# Editing a nanobody against UPF0342 protein GX693_02970

The target was UPF0342 protein GX693_02970 from Bacillota, and the sequence used may be just one domain of it. Its binding site lay mostly on helices and mixed hydrophobic side chains with polar and charged ones. All structures and binding outcomes described here were computed, and none was measured in an assay.

Target sequence: MNPYDLAHQLSKALQSSSQFVSFKQAQDKIKSDPSAQEMLVDFRRQQLQLQRQMMAGLEVAPEQEEKLEKLHSIINMNAYIKEFMEAEYRLAVLMRDIEKIIADSLVGLVDPKLFSASLEDLMGEAEEEEEEEK

Starting nanobody (VHH): QVQLVESGGGLVQAGGSLRLSCAASRSISILPVVGWYRQAPGKQRELVADILNPDITYYADSVKGRFTIARDNAKNTAYLQMNSLKPEDTAVYYCNAKLNPLGSSELWGQGTQVTVSS

Computed backbone of the complex, before any changes:
Amino acid sequence: MNPYDLAHQLSKALQSSSQFVSFKQAQDKIKSDPSAQEMLVDFRRQQLQLQRQMMAGLEVAPEQEEKLEKLHSIINMNAYIKEFMEAEYRLAVLMRDIEKIIADSLVGLVDPKLFSASLEDLMGEAEEEEEEEK
Amino acid sequence: QVQLVESGGGLVQAGGSLRLSCAASRSISILPVVGWYRQAPGKQRELVADILNPDITYYADSVKGRFTIARDNAKNTAYLQMNSLKPEDTAVYYCNAKLNPLGSSELWGQGTQVTVSS
Repeated sequence: MNPYDLAHQLSKALQSSSQFVSFKQAQDKIKSDPSAQEMLVDFRRQQLQLQRQMMAGLEVAPEQEEKLEKLHSIINMNAYIKEFMEAEYRLAVLMRDIEKIIADSLVGLVDPKLFSASLEDLMGEAEEEEEEEK
Repeated sequence: QVQLVESGGGLVQAGGSLRLSCAASRSISILPVVGWYRQAPGKQRELVADILNPDITYYADSVKGRFTIARDNAKNTAYLQMNSLKPEDTAVYYCNAKLNPLGSSELWGQGTQVTVSS
């Protein structure tokens, strides 16, 4: 039994999961409603701008925060968008759980005597990488 | 720059309660997912609970029924109410916020120590 065959089976299982199916159904409802689609796309654009600013270490403008707050309040009133965001979150939880299972298989594999602490912060020791030794 | 600051940790006897707070330097309403992770000595960091704005929650099995997560967007704060604490809940607790549930962009706090004595 090799890991690649099992990974393909995992992929098929993901596609039949309730999280995947709910996400696809919620997405299709958004695509059928131009008003909902436009609101979601606008919200996502603002999220992307925020993400880029955070990655660049830039300050978030108060006007951008206010716009996102207003958009978020409005989209939570739309039943299709609310359903979609809930489905997205539940899919993310499933993916995070699977990533942890895979990452846990590597715990204890690498002998720390052969490496400074850098490898240990891949999946469970992020604190050491953020504030390397003082 | 957006920062997360935890408070409310400390020493408590088993069966006791603590409430952790996570204050954001900017509005948390723009942070769709806010949550708490914990790391005990010698163990990997694990998710305790998180909340999708405004009120969709997830709890690790080990804390279900004992812990409650909430967010107060008006105060830019998320809370973790921890009841019926056990010695195995002893850990450093970290606040975490994600901009996109499926993406990789996230913020971490500095951590607050929770110690539960038997």

Residues are numbered sequentially along each chain, without an antibody numbering scheme. The starting binder, 118 residues long, met the target through all three CDR loops and part of its framework. Each trial was built on and compared with the best design so far, called the current lead.

Trial 1. The edit L31Y replaced a CDR1 leucine that had no steady contact with the target. Predicted binding was stronger, and the variant became the current lead. The tyrosine only grazed target M54. Its larger ring may have covered a little more hydrophobic surface or steadied the loop, but so light a contact does not fully explain the gain.

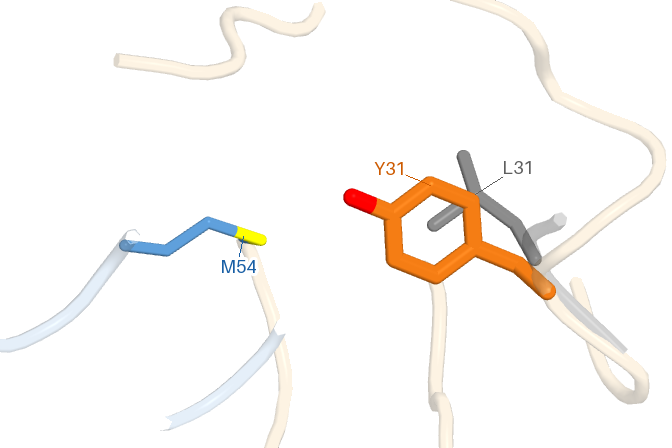
The L31Y edit beside target M54, with the old side chain in gray, the new one in orange and the target in blue. Dashes in these pictures mark polar contacts in a single prediction; the text follows the consensus of the predictions, so the two can differ.

Trial 2. I56N/S105G changed an isoleucine in CDR2 that rested against target E86 and Y89, and a serine in CDR3 that hydrogen-bonded to target Q51. The modelled interface improved, and both edits were carried forward. N56 kept the old contacts and added a hydrogen bond to target R90, while G105 merely brushed target Q51 and M54. Binder N53 and S104 gained hydrogen bonds to target E86 and Q51, respectively. The rearranged polar contacts may have helped, but neither edit could be credited alone.

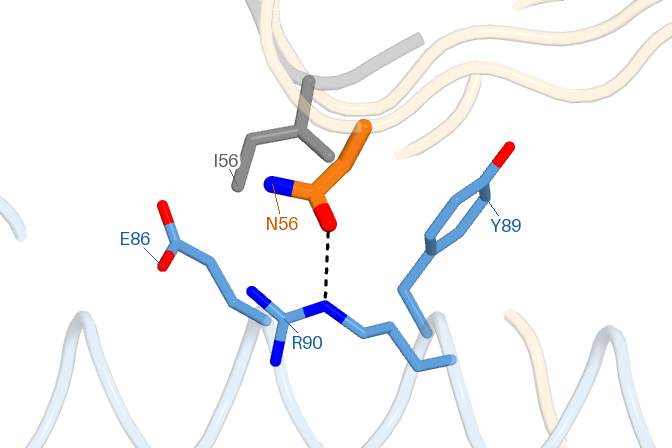
The I56N edit with target E86, Y89 and R90.

Trial 3. Y31A/L52M altered the CDR1 tyrosine, now lying against target M54, and a CDR2 leucine that touched target E86 and Y89. The predicted effect was negative, and the pair was dropped. A31 made no steady contact, whereas M52 kept both partners and also reached target M85. Losing the ring is a plausible cause, in keeping with trial 1, although the methionine may have contributed.

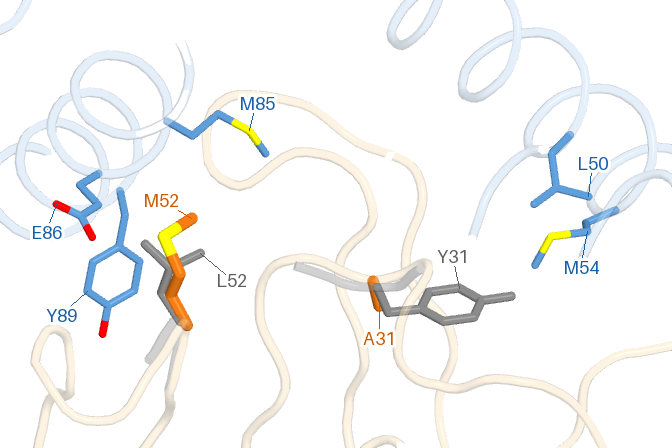
The Y31A/L52M edits with target L50, M54, M85, E86 and Y89.

Trial 4. R26N replaced a CDR1 arginine that formed a salt bridge with target E65 and a hydrogen bond to the backbone of target V60. Predicted binding was about the same, so the current lead stood. The shorter, neutral asparagine made only glancing contact with target M54, V60 and E65. The salt bridge apparently added little, as is common for charge pairs that compete with water.

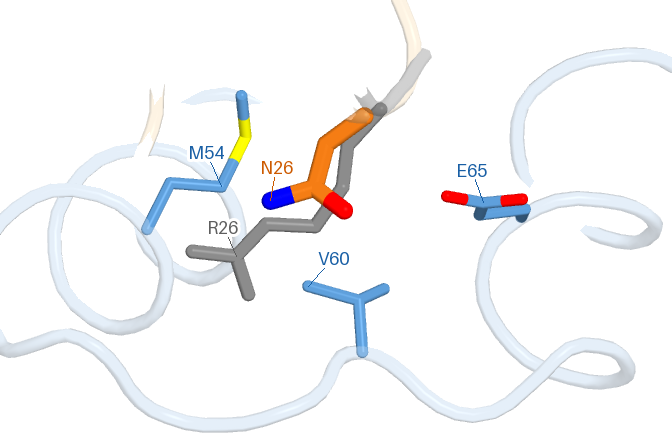
The R26N edit near target M54, V60 and E65, with the old binder overlaid on the new pose.

Trial 5. In CDR1, S29A removed the hydroxyl from a serine that lightly touched target E69 and H72. The predicted effect was neutral, and the edit was not kept. A29 made a backbone hydrogen bond to target H72, an interaction that needs no particular side chain. The hydroxyl therefore seemed dispensable.

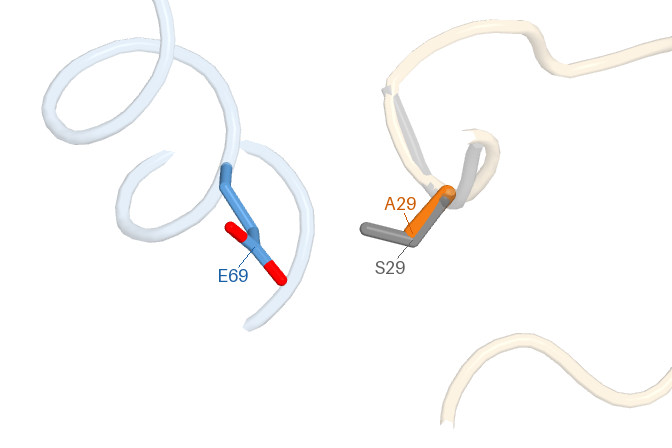
The S29A edit beside target E69.

Trial 6. I28L/N56L changed a CDR1 isoleucine with no steady target contact and the CDR2 asparagine that touched target E86 and Y89 and hydrogen-bonded to R90. The modelled interface neither improved nor deteriorated, leaving the current lead in place. L28 also stayed clear of the target, and L56 lay against all three of the asparagine's partners. Added surface contact may have made up for the lost hydrogen bond.

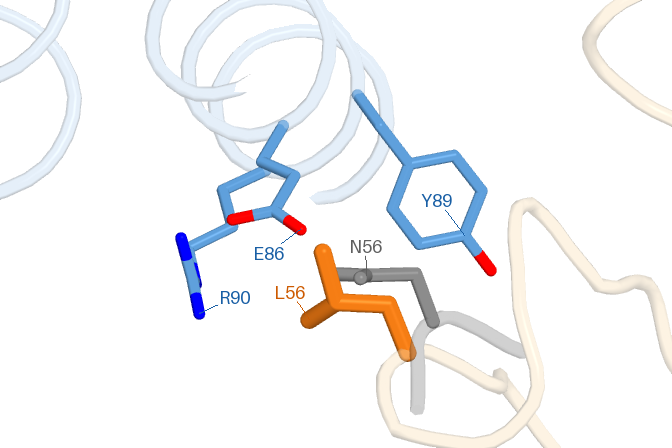
The N56L edit among target E86, Y89 and R90.

Trial 7. I51L exchanged a CDR2 isoleucine, in only faint contact with target Y89, for its isomer. Predicted binding was far weaker, and the edit was rejected. L51 had no steady target contact, and the binder shifted on the target. In CDR1, R26 lost its salt bridge to target E65, while S27 and I30 lost their contacts with target E69. Position 51 commonly faces the nanobody core, so the different branching may have disturbed the support beneath the loops.

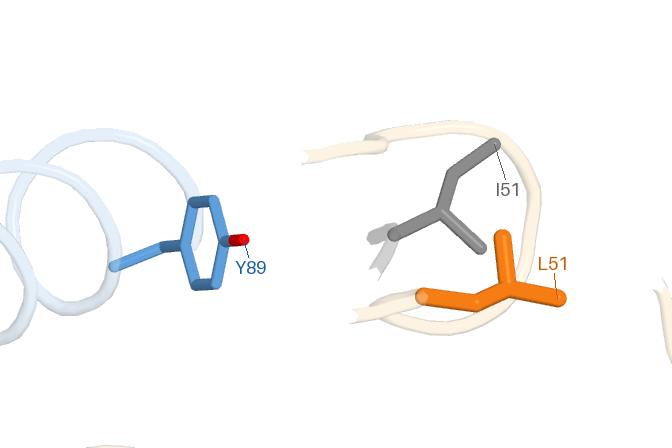
The I51L edit near target Y89.

Trial 8. L107V shortened a CDR3 leucine that lay against target M54. No clear change in predicted binding followed, and the leucine stayed. The valine scarcely reached M54, suggesting that this particular hydrophobic contact carried little of the interface.

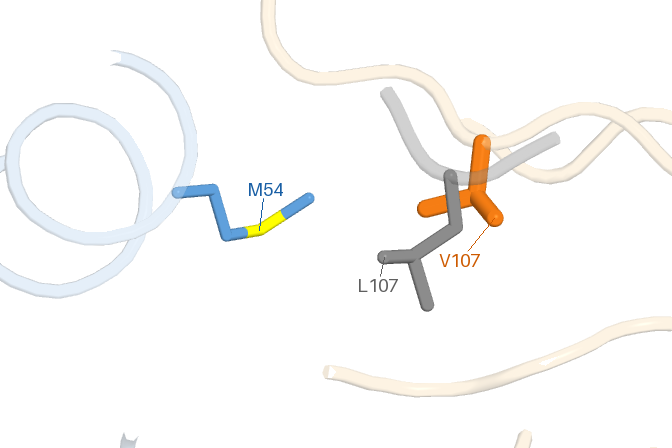
The L107V edit beside target M54.

Trial 9. P101R put a long, positive side chain in place of a CDR3 proline that touched target E88 and Y89. The modelled interface fared about as well as before, and the edit was set aside. R101 sat close to the like charge of target R44, and binder L102 lost contact with target E88 and A92. Both changes look unfavorable, so the contacts do not explain the tolerance.

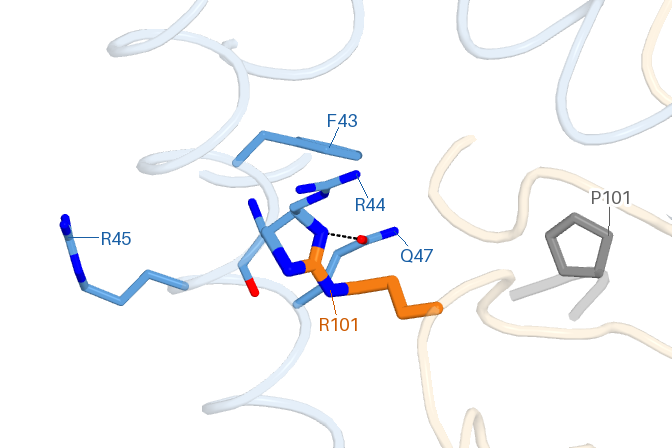
The P101R edit near target F43, R44, R45 and Q47, with the old binder overlaid on the new pose.

Trial 10. S29F returned to the CDR1 serine that skimmed target E69 and H72. The predicted effect was positive, making this variant the current lead. F29 settled against target L68, E69 and H72, and the pose shifted. Binder I30 gave up target L68 and E69, while binder V2, R26 and S27 gained contact with target M54. The broad ring probably covered a stretch of helix that serine and alanine were too small to fill.

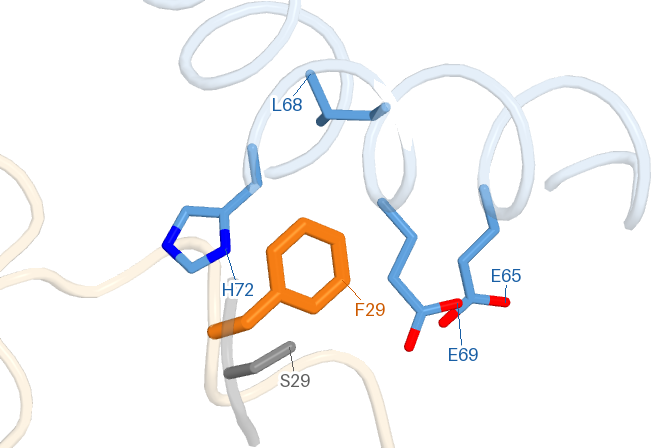
The S29F edit with target E65, L68, E69 and H72.

Trial 11. Y58L replaced a CDR2 tyrosine that touched target V93 and made a backbone hydrogen bond to target Y89. Predicted binding held steady, and the current lead was retained. Leucine preserved both interactions, although binder N53 lost its hydrogen bond to target E86 and binder K98 came near the like-charged target R96. A hydrophobic side chain seemed sufficient here, with no need for a ring.

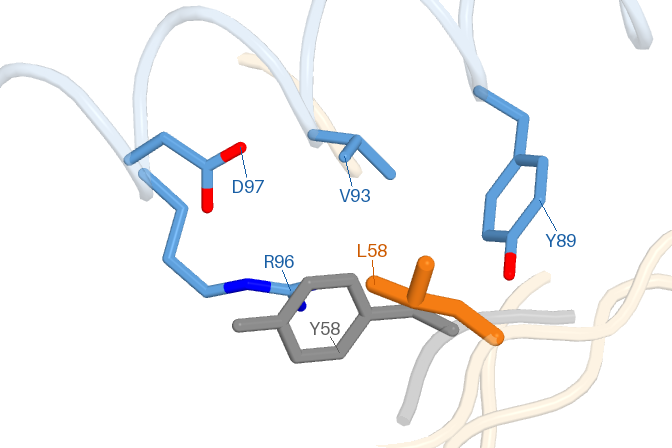
The Y58L edit with target Y89, V93, R96 and D97.

Trial 12. F29M substituted a flexible chain for the CDR1 ring that covered target L68, E69 and H72. The modelled interface deteriorated, so phenylalanine stayed. M29 touched target E69 and made a backbone hydrogen bond to H72, but no longer lay against L68. Binder V2 and S27 also lost target M54. Hydrophobicity alone appeared insufficient, and the ring's flat, rigid shape probably mattered.

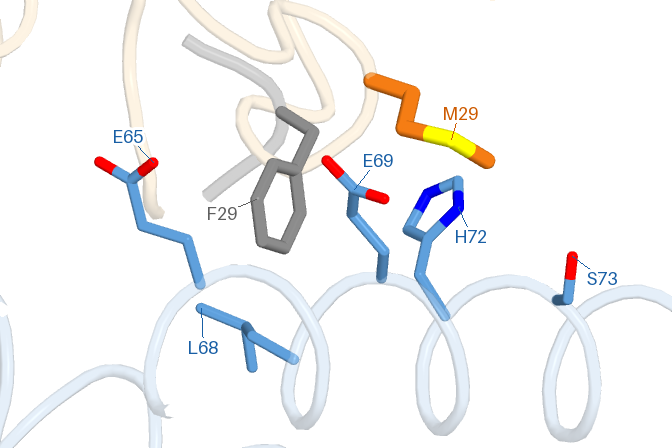
The F29M edit with target E65, L68, E69, H72 and S73.

Trial 13. I30L moved the branch point of a CDR1 isoleucine that contacted target Q51 and M54 and made a backbone hydrogen bond to target Q47. Predicted binding weakened, and the edit was discarded. L30 kept the hydrogen bond, but its side chain lay against target Q47, L50 and L68 instead. Isoleucine's shape seemed to hold the loop better against Q51 and M54.

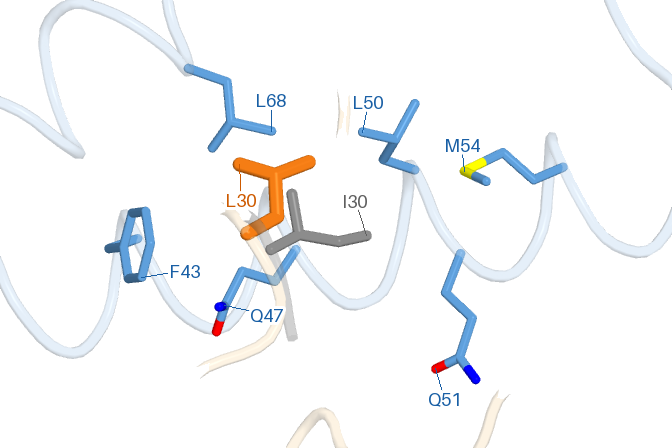
The I30L edit among target F43, Q47, L50, Q51, M54 and L68.

Trial 14. P32L/L52N changed a CDR1 proline touching target M85 and the CDR2 leucine against target E86 and Y89. Together they had a negative predicted effect, and neither was kept. L32 met target F43 and H72, while N52 retained only Y89. Binder F29 lost target H72, and binder R26 lost its salt bridge. A less constrained CDR1, reduced hydrophobic cover at position 52, or both could have been responsible.

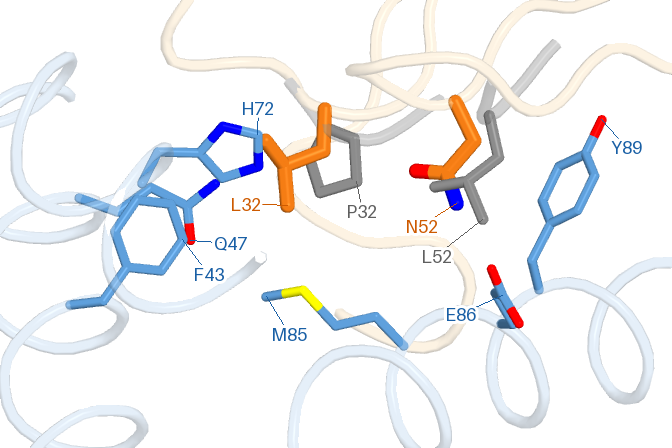
The P32L/L52N edits with target F43, Q47, H72, M85, E86 and Y89.

Trial 15. N56L, this time alone, replaced the CDR2 asparagine that now hydrogen-bonded to target E86 and R90 and touched Y89. Predicted binding was essentially unchanged, and asparagine remained. Leucine contacted all three residues without those bonds. The position thus appeared to accept polar or hydrophobic side chains, which cautions against crediting the R90 hydrogen bond for the gain in trial 2.

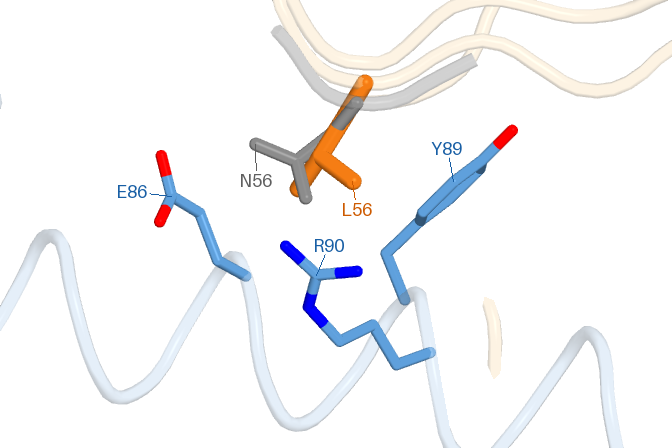
The N56L edit beside target E86, Y89 and R90.

Trial 16. I30Y enlarged the CDR1 isoleucine that sat against target Q51 and M54. Its predicted effect was negative, and the current lead was unchanged. Y30 kept the backbone hydrogen bond to target Q47 but turned toward target L68, E69 and H72, and binder F29 lost L68. The tyrosine probably competed for its neighbor's surface while leaving its own uncovered.

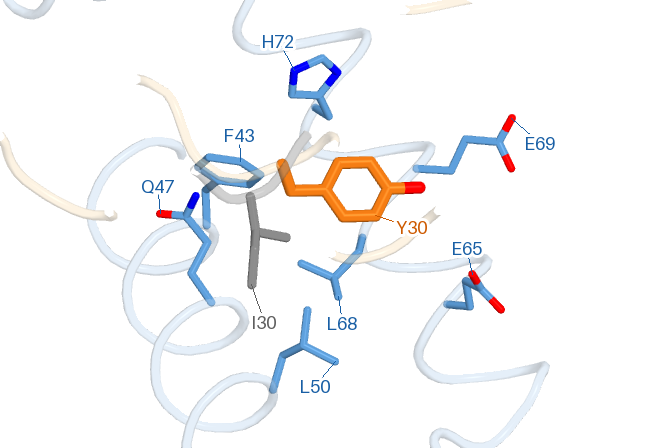
The I30Y edit among target F43, Q47, L50, E65, L68, E69 and H72.

Trial 17. I30G removed the same side chain from target Q51 and M54 altogether. The modelled interface deteriorated, and isoleucine was retained. G30 made only the backbone hydrogen bond to target Q47. Binder S27 lost target M54 and E65, and binder F29 lost target L68. All three replacements had preserved the backbone bond, so the isoleucine side chain was the likely source of the advantage.

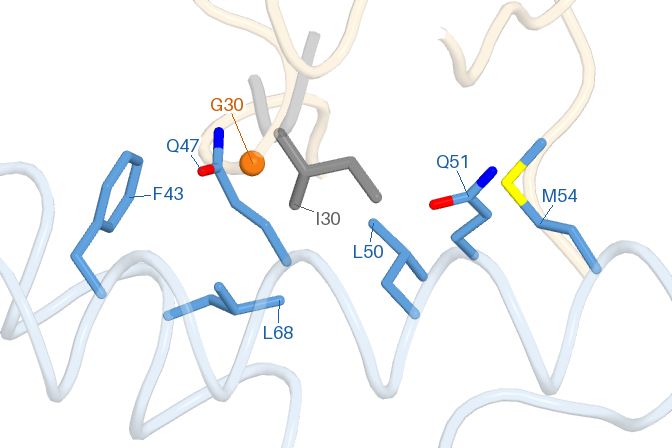
The I30G edit with target F43, Q47, L50, Q51, M54 and L68.

Trial 18. L52Y introduced a ring in place of the CDR2 leucine that contacted target E86 and Y89. The predicted effect was negligible, and the edit was not adopted. Y52 kept both contacts and extended to target M85. There seemed to be room for more bulk here, but no benefit from it.

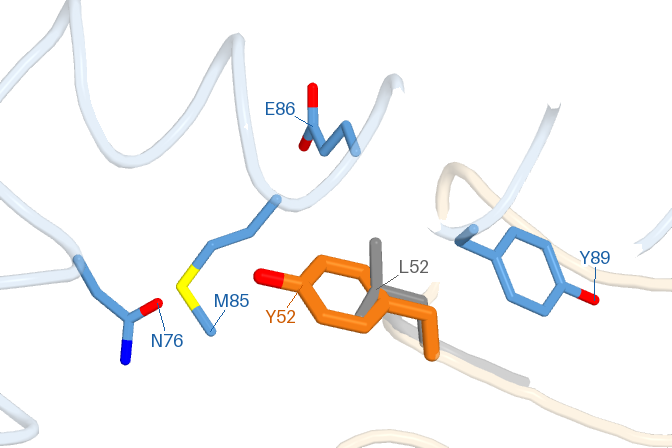
The L52Y edit with target N76, M85, E86 and Y89.

The best design overall came from trial 10 and carried S29F/L31Y/I56N/S105G. Its predicted binding was far stronger than that of the starting nanobody, and its interface was modelled with confidence.

Final sequence: QVQLVESGGGLVQAGGSLRLSCAASRSIFIYPVVGWYRQAPGKQRELVADILNPDNTYYADSVKGRFTIARDNAKNTAYLQMNSLKPEDTAVYYCNAKLNPLGSGELWGQGTQVTVSS

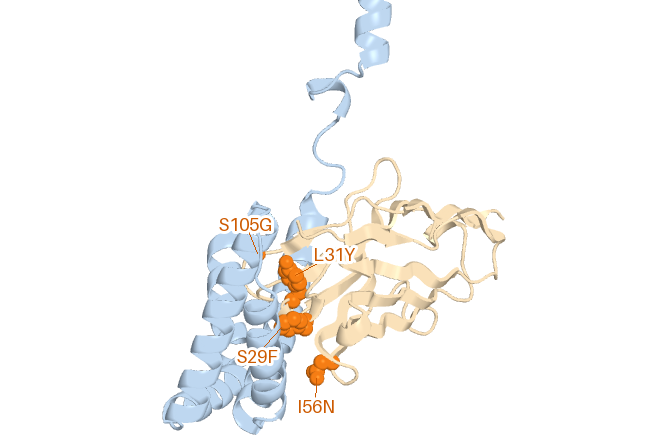
The final complex, with the target in pale blue, the binder in pale orange and the side chains that differ from the start as orange spheres.

For this target, the predictions favored a closely fitted CDR1. They preferred phenylalanine at binder position 29 over target L68, E69 and H72, isoleucine at 30 against target Q51 and M54, and tyrosine at 31, which ended beside target Q51. On the other side of the site, binder V33, D50, L52, N56 and Y58 gathered around target Y89, and D50 formed a salt bridge with target R96. Leucine or tyrosine served at 52 and 58, and asparagine or leucine at 56. In CDR3, L99 met target Q47, L48 and Q51, and L102 met target E88, L91 and A92, though neither leucine was varied. Binder positions 26, 101 and 107 each tolerated the one substitution tried.

The predictions argued against a small or flexible side chain at 29, against leucine, tyrosine or glycine at 30, and against the pairs Y31A/L52M and P32L/L52N. Above all, they favored keeping isoleucine at 51, where a seemingly conservative edit at a residue with almost no target contact caused the largest predicted loss.